Scientist: An arginine stands out at the end of one helix in this site, on an HPr-rel-A system PqqD family protein from Alphaproteobacteria. How does our antibody Fv meet it?

The target sequence: MPDPAYRAAPPGALRVEPLGEVTAIFDRRSVQTHLVVSPMPEILEAMGTGDCDAATLAARLAARFDLDGAADVGAILNERLGELAAMGLVERA

The starting design: VH: QVQLVETGGGLVQPGGSLRLSCEASEIAYRYYNDTWVRQAPGKGLEWVSLIKSSGRTYLSDSLKGRFTVSRDNSKNTMNLEMNSLRAGDTAVYYCARMEYPIGAIEDVWGQGTTVTVSS VL: AIQLTQSPSSLSASVGDRVTITCQATHDDSNYANWYQQKPGKAPKLLIYDASNLQTGVPSRFSGSGFGTTFTFTISSLQPEDIATYFCHQEGPNQWIFGPGTKVEIK

In silico complex, binder last:
């Protein structure tokens, strides 16, 4: 069974400002600011501009951020992606 | 725009040691990875080492035991300690920084510093 | 460990020609290739990231594609300033990997 795919916000839609342990994400489309902590910024940064499935995302997270996989990496990432989708920062493809 | 400057290159005898430094001009975006890449005269690019945002370090398998890499965040520098140098280590050494803003990858490279291992 | 190969190792083409370089990885780790340009005496410059994304400021005649183990880099109309060596590259979980490079010259 293929993993679900997600799509990040379009280029230029988000402004990201690290504030130490917290990262502020301003969404120009909704005029909302979200405050998030790791690993939420890393997930957004790893998704790129197209559709991204869990395997591709896991590989990028490992390469760029040393986010070691747990036994069920797909489920962990899907939970975090669901939270980002609830904020409007990603959408299910 | 961040700038990277390598220092510490020079002429050294086989078996000698040398320390290279890579200094960044600005505080990086919080998520950044720093690397050393070398290029022997007339040859391609060879990866040497990596320090990731987590602080974990990685070295090319062929260089483990002779080289070590470290980062000093208070000085915004990355250092490469090179020991037991051989003629095959003669190269231009570049440092580079990768940053991962949403929807992009940003890279910055220094101009390189030359290490010559010759008797 | 993954290795990258490139084909061809060198080429010579006329201004205006279409140039294609292929990069092959030994394993599919769900990773995409990046493409670097290096001119003599200069540091490498990133042109394409994650197989197909054009870096800011890079002319649109440059493009890339691919997934899995095979990646392609194309210059649609070769210009004199494109004389360089081109490297494919991957960011792995514990290393960077470069292909051996393809030298492009104008005849």
């Amino acid at each position: 069974m293929p993993d679900p795919a997600y799509r990040a916000a379009p280029p230029g839609a988000l402004r990201v400002e690290p504030l130490g342990e917290v990262t502020a994400i301003f969404d120009r489309r909704s005029v909302q600011t979200h405050l998030v902590v790791s690993p939420m910024p890393e997930i957004l940064e790893a998704m790129g501009t197209g559709d991204c499935d869990a395997a591709t995302l896991a590989a990028r997270l490992a390469a760029r951020f040393d986010l070691d996989g747990a036994a069920d990496v797909g489920a962990i990432l899907n939970e975090r992606l669901g939270e980002l989708a609830a904020m409007g920062l990603v959408e299910r493809a | 725009q961040v700038q990277l400057v390598e220092t510490g290159g020079g002429l050294v005898q086989p078996g000698g040691s040398l320390r290279l430094s890579c200094e960044a001009s600005e505080i990086a975006y919080r998520y950044y990875n720093d690397t050393w890449v070398r290029q022997a005269p007339g040859k391609g690019l060879e990866w040497v080492s990596l320090i990731k945002s987590s602080g974990r370090t990685y070295l090319s398998d062929s260089l483990k035991g002779r080289f070590t890499v470290s980062r000093d965040n208070s000085k915004n520098t990355m250092n490469l300690e090179m020991n037991s140098l051989r003629a095959g280590d003669t190269a231009v050494y570049y440092c580079a920084r990768m940053e991962y803003p949403i929807g992009a990858i940003e890279d910055v490279w220094g101009q390189g510093t030359t290490v010559t291992v010759s008797s | 460990a993954i290795q990258l190969t490139q084909s061809p190792s060198s080429l010579s083409a006329s201004v205006g020609d279409r140039v294609t370089i292929t990069c092959q990885a030994t394993h599919d780790d769900s990773n995409y290739a990046n493409w670097y340009q290096q001119k003599p005496g200069k540091a490498p410059k990133l042109l394409i990231y994650d197989a197909s994304n054009l870096q800011t400021g890079v002319p649109s005649r440059f493009s890339g594609s691919g997934f899995g183990t095979t990646f392609t880099f194309t210059i649609s109309s070769l210009q004199p300033e494109d004389i360089a060596t081109y490297f494919c590259h991957q960011e792995g979980p514990n290393q960077w990997i470069f292909g051996p490079g393809t030298k492009v010259e104008i005849k």

Colleague: Every structure and binding effect here is computed, not measured. Numbering runs sequentially along each chain; binder residues carry VH or VL, and the rest are the target's. That arginine, R64, forms salt bridges with VL D50 and VL E91. Beside it, CDR-H2 meets the loop bearing D66 and D68, while CDR-H1 faces the helix bearing E42 and E45.

Scientist: Round one is VH Y31D, in CDR-H1. The tyrosine hydrogen-bonds to E42 and rests against E42 and F65. What happens?

Colleague: Predicted affinity increases, and this becomes the incumbent. The aspartate keeps the F65 contact but sits near the like charges of E42 and E45, and VH Y29 stops packing against E45. Those changes don't explain the gain, though a smaller side chain may fit better here.

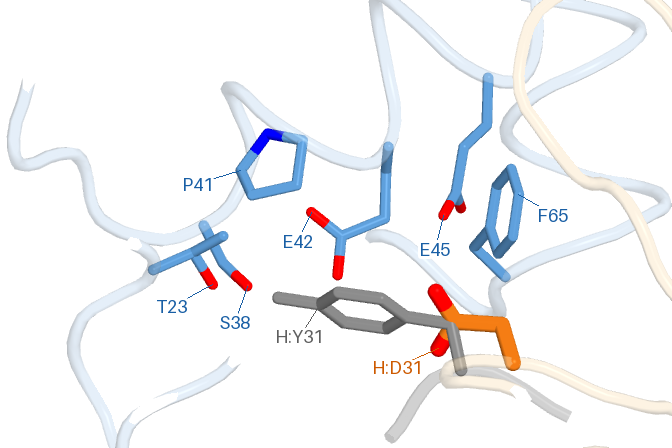
VH Y31D near E42, E45 and F65, with the old side chain gray, the new one orange and target residues blue. In every panel, a dashed line is a polar contact in that particular model; a bond that most other predictions lack is treated as absent in the text.

Scientist: Next is VL N31L, in CDR-L1, where the asparagine has no lasting target contact.

Colleague: That variant ranks lower. The leucine only grazes A59, and VL S30 loses its contact with A55. The extra hydrophobic surface seems to find too little to cover in this version of the loop.

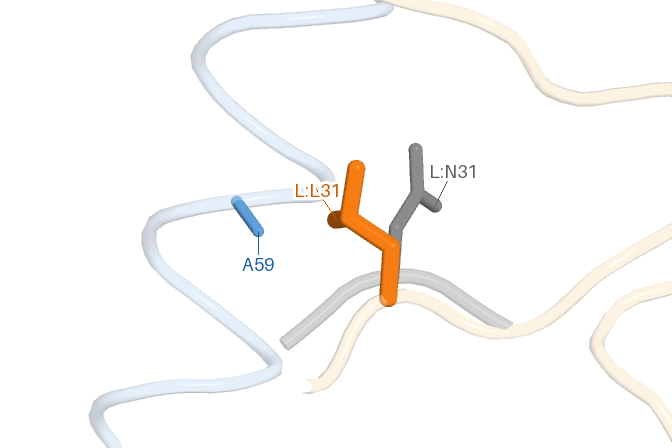
VL N31L beside A59.

Scientist: What about VH N33Y? That CDR-H1 asparagine hydrogen-bonds to the R64 backbone.

Colleague: It is predicted to diminish binding sharply. No reliable binding arrangement emerges, so I can't describe new contacts. A compact amide can reach a backbone group in a space where a tyrosine ring probably won't fit.

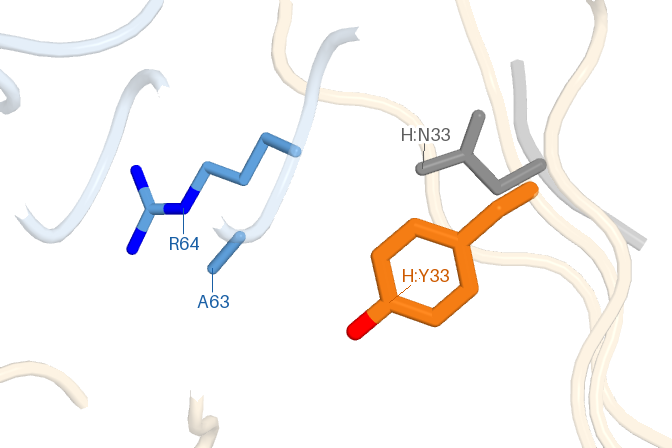
VH N33Y with A63 and R64.

Scientist: Now VH R30E/D31Y. In the incumbent, the arginine lies against P18 and forms a salt bridge with E45, while the aspartate touches F65.

Colleague: The pair is expected to be a much weaker binder, with no dependable placement on the target. Reversing the charge plausibly turns attraction to E45 into repulsion. But the less favored tyrosine also returns, so the blame can't be divided.

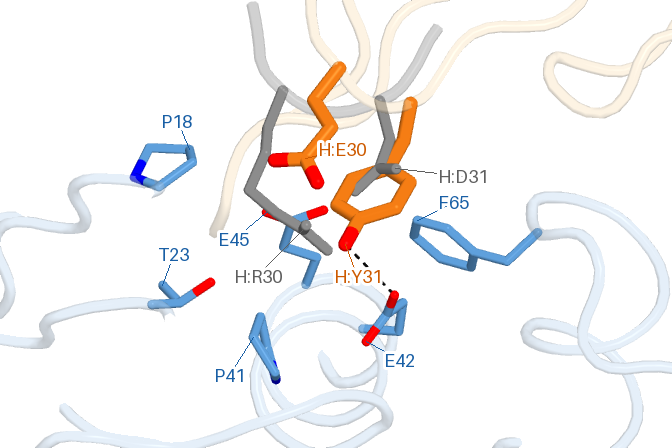
VH R30E/D31Y with P18, E42, E45 and F65.

Scientist: And VH R30Y/Y100P? It replaces the same arginine, plus the CDR-H3 tyrosine lying against R64 and F65.

Colleague: Predicted affinity falls steeply, and the complex is too uncertain to read. Tyrosine cannot form the E45 salt bridge, while proline removes an aromatic face and constrains the loop's backbone. Either could be responsible.

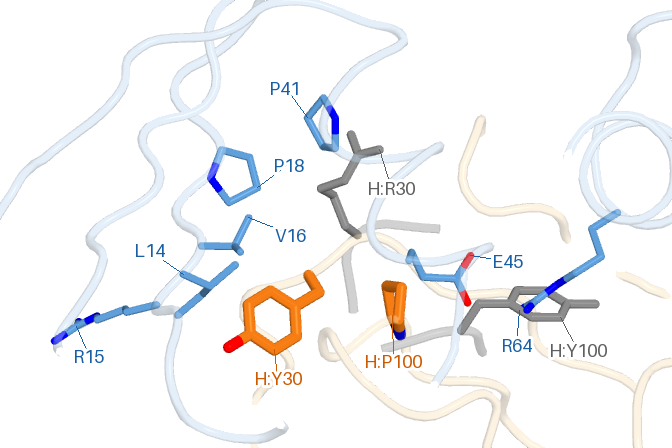
VH R30Y/Y100P with P18, E45 and R64.

Scientist: VH S54T is in CDR-H2, where the serine touches D66 and hydrogen-bonds to it.

Colleague: It ranks about level, so the incumbent stays. Threonine makes both of the same contacts. It keeps a hydroxyl for the carboxylate, and its extra methyl appears to be tolerated without adding anything.

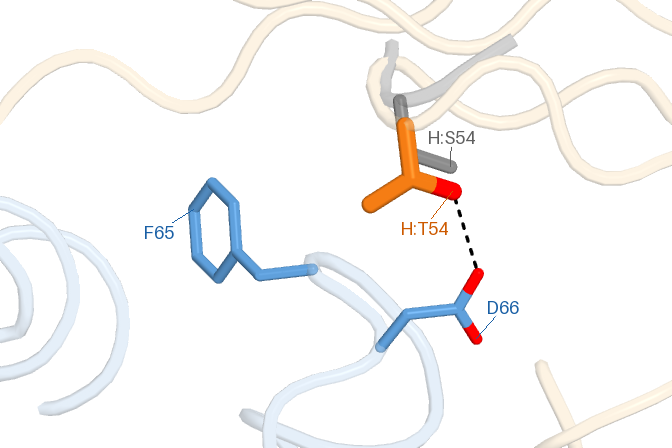
VH S54T with F65 and D66.

Scientist: What comes of VH Y58F/Y100H? The first tyrosine, in CDR-H2, hydrogen-bonds to D66, and the second covers R64 and F65.

Colleague: By the model, that design is far less likely to bind. It has no convincing docking geometry. Phenylalanine lacks the hydroxyl that reached D66, and histidine offers a smaller, more polar ring, but their effects aren't separable.

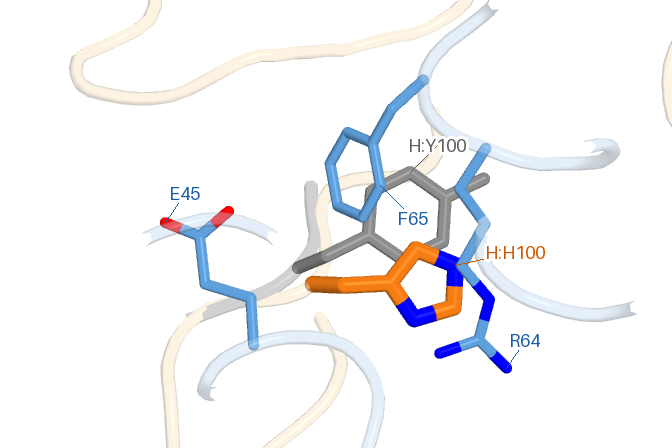
VH Y100H laid onto the incumbent's pose, with E45, R64 and F65.

Scientist: Then VH R56Y/Y58H, both in CDR-H2. The arginine leans on D66, the tyrosine's hydrogen-bond partner.

Colleague: This ranks far lower, and the model can't settle on a complex. Removing a positive charge beside an acidic loop could hurt, as could shortening the side chain that reaches D66.

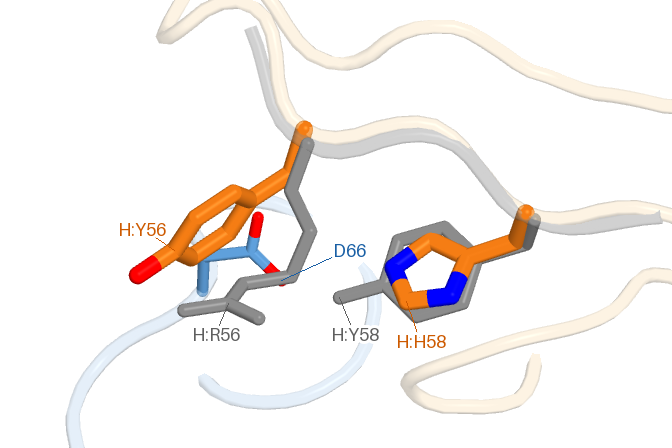
VH R56Y/Y58H laid onto the incumbent's pose, with D66.

Scientist: How about VH Y100R/I105G in CDR-H3? Besides the tyrosine over R64 and F65, it changes an isoleucine that brushes R64.

Colleague: A large drop in binding is predicted, with no trustworthy contacts to inspect. Arginine would put positive charge next to R64, and glycine may loosen the loop. Each variant replacing VH Y100 so far has carried a second substitution, so its importance remains an inference.

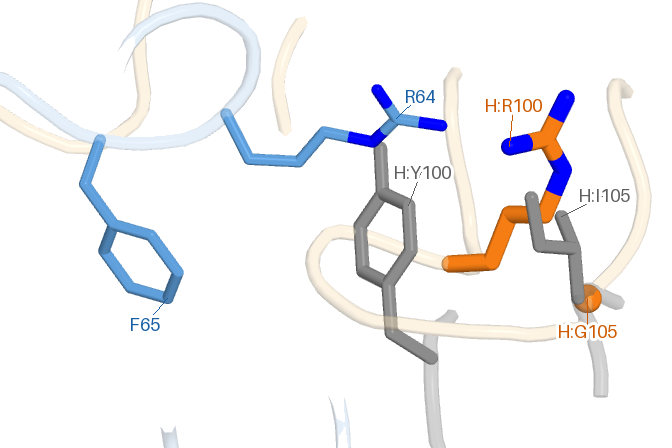
VH Y100R/I105G with R64 and F65.

Scientist: What does VH Y58Q do by itself to the position that hydrogen-bonds to D66?

Colleague: It is expected to make a far weaker binder. Its placement is unresolved, even though glutamine can donate hydrogen bonds. Tyrosine's reach and rigid, hydroxyl-tipped ring may be what matters, which also fits the phenylalanine and histidine variants.

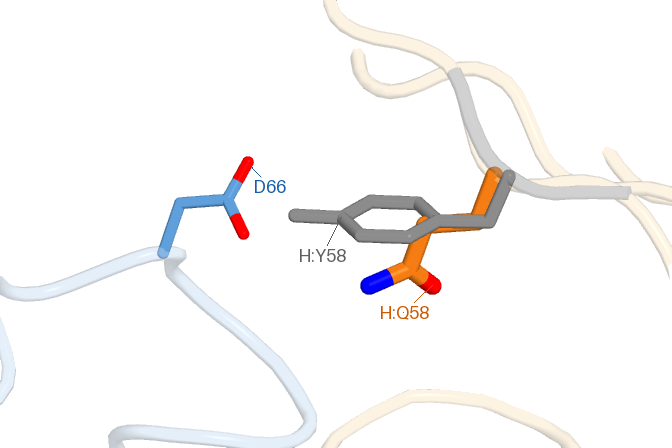
VH Y58Q laid onto the incumbent's pose, with D66.

Scientist: Next comes VH D31N/VL D29S. The VH aspartate touches F65 near E42 and E45, and the VL one, in CDR-L1, skims A59.

Colleague: Together they are predicted to boost binding, giving a new incumbent. VH N31 keeps F65 without the like-charge conflict, and VL S29 has no regular target contact. The binder also shifts. VH N33 switches its hydrogen bond from the R64 backbone to that of A63, the VH S54 backbone bonds to D66, and VH I102 gains P18. VH K52 loses its D66 salt bridge and its bond to A63. Shedding negative charge against an acidic target probably helps, though neither substitution earns the credit alone.

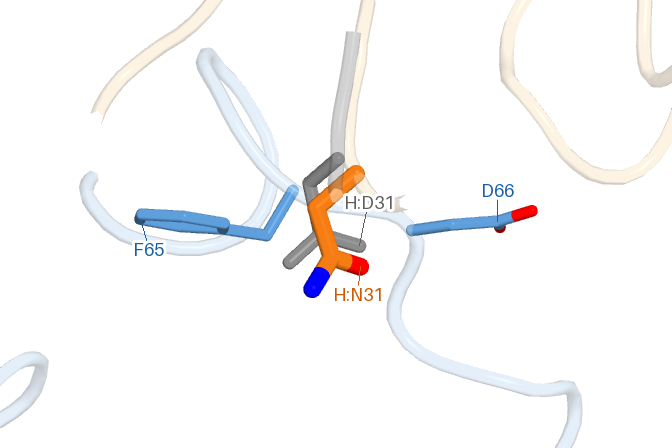
VH D31N with F65 and D66, the old binder laid onto the new pose.

Scientist: And VL G92A, in CDR-L3? The glycine makes only glancing contact with A63.

Colleague: Predicted affinity is essentially unchanged, and the substitution isn't kept. Alanine touches A63 just as lightly. VH N31 gains a hydrogen bond to the R64 backbone and VL P93 reaches A59, with no evident benefit. There seems to be room for a methyl.

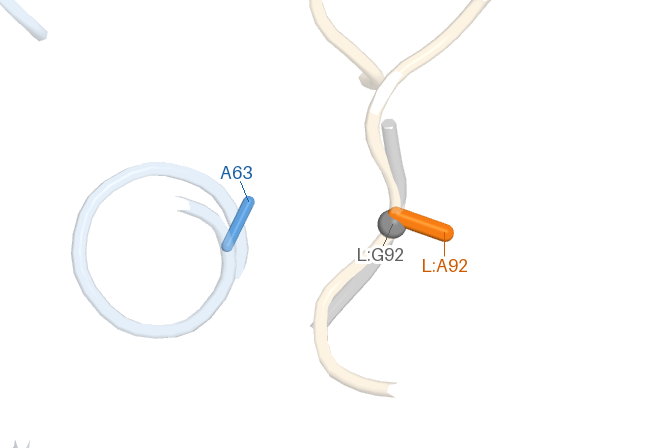
VL G92A beside A63.

Scientist: What about VL S30G? That CDR-L1 serine now lightly brushes T56, A59 and R60.

Colleague: The design ranks much lower. Glycine retains only a faint touch on R60, and the binder moves. VH S54 and VH G103 lose their backbone hydrogen bonds to D66 and E45, respectively, and VH I102 leaves E42. A more flexible CDR-L1, with nothing added to anchor it, may unsettle the wider interface.

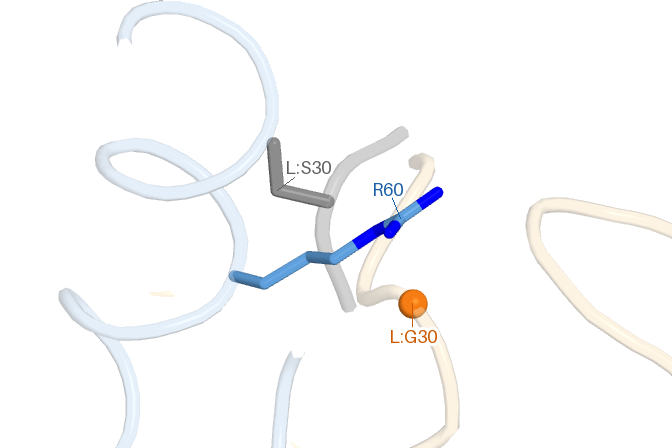
VL S30G with R60, the old binder laid onto the new pose.

Scientist: VL P93A changes the CDR-L3 proline that sits against A62. How does it fare?

Colleague: By the model, it is about as likely to bind as the incumbent, which stays. Alanine still covers A62, VH K52 regains its bond to the A63 backbone, and VL E91 nestles against R64. A small nonpolar side chain apparently suffices.

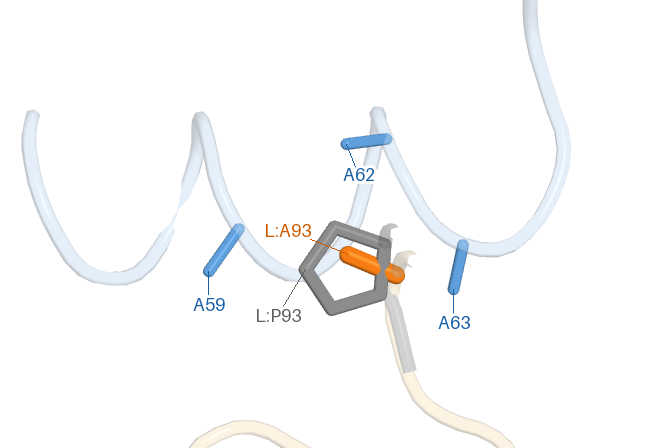
VL P93A with A59, A62 and A63.

Scientist: Now VL S30G/N31L/G92A. The serine brushes T56, A59 and R60, the asparagine has no persistent contact, and the glycine grazes A63.

Colleague: Predicted affinity rises, and this takes over as the incumbent. The VL G30 backbone hydrogen-bonds to R60, VL L31 lies against A59 and R60, and VL A92 still only grazes A63. VH N31 and VH N33 both gain bonds to the R64 backbone, and VL E91 packs against R64, while VL Y32 gives up A63 and R64.

Singly, two of these substitutions ranked lower and one was neutral, although the leucine was tried on an earlier incumbent. Perhaps glycine lets the loop bring leucine onto the helix, and leucine then steadies the loop. The gain belongs to the combination.

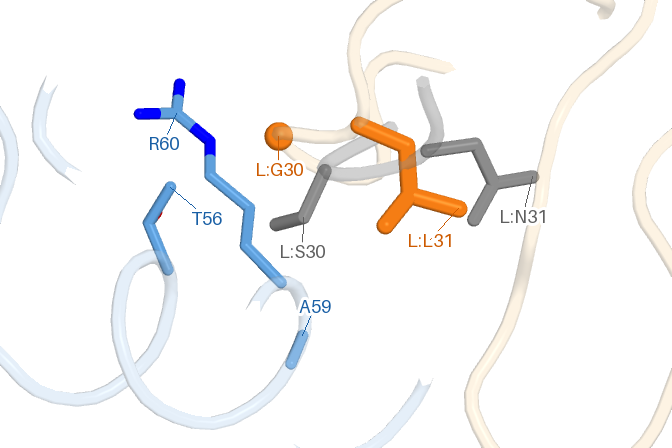
VL S30G/N31L with T56, A59 and R60.

Scientist: Which design comes out best overall?

Colleague: That one, carrying VH Y31N and VL D29S/S30G/N31L/G92A relative to the start. It is expected to be a much stronger binder than the starting design, though its predicted interface is only moderately certain.

Its sequences: VH: QVQLVETGGGLVQPGGSLRLSCEASEIAYRNYNDTWVRQAPGKGLEWVSLIKSSGRTYLSDSLKGRFTVSRDNSKNTMNLEMNSLRAGDTAVYYCARMEYPIGAIEDVWGQGTTVTVSS VL: AIQLTQSPSSLSASVGDRVTITCQATHDSGLYANWYQQKPGKAPKLLIYDASNLQTGVPSRFSGSGFGTTFTFTISSLQPEDIATYFCHQEAPNQWIFGPGTKVEIK

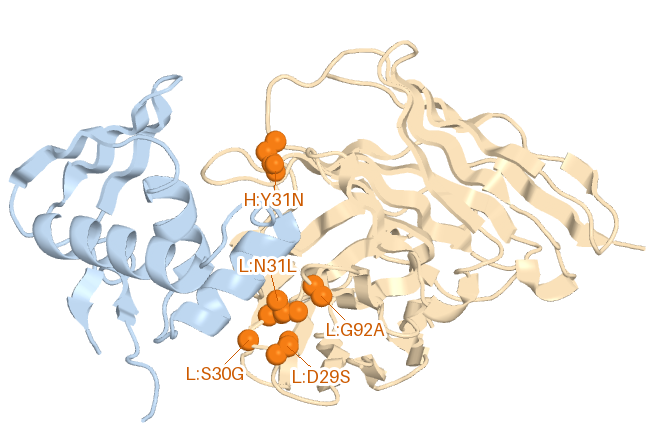
The whole final complex, with the target pale blue, the binder pale orange and side chains that differ from the start as orange spheres.

Scientist: So what does this target want from a binder?

Colleague: The predictions favor surrounding R64, with acids at VL D50 and VL E91 for its charge, an aromatic ring at VH Y100 against it and F65, and small amides at VH N31 and VH N33 for its backbone. The D66 and D68 loop suits a hydroxyl at VH position 54 and positive charge at VH R56. Tyrosine is favored at VH position 58, even though its D66 bond isn't evident in the final model. VH I102 supplies nonpolar contact with P18, P41 and E42, and the helix around A59 and R60 takes VL L31 when it comes with VL G30 and VL A92.

The predictions argue against bulk at VH positions 31 and 33, and against making either of those CDR-L1 substitutions alone. More tentatively, they favor keeping acids away from E42 and E45, and extra positive charge away from R64.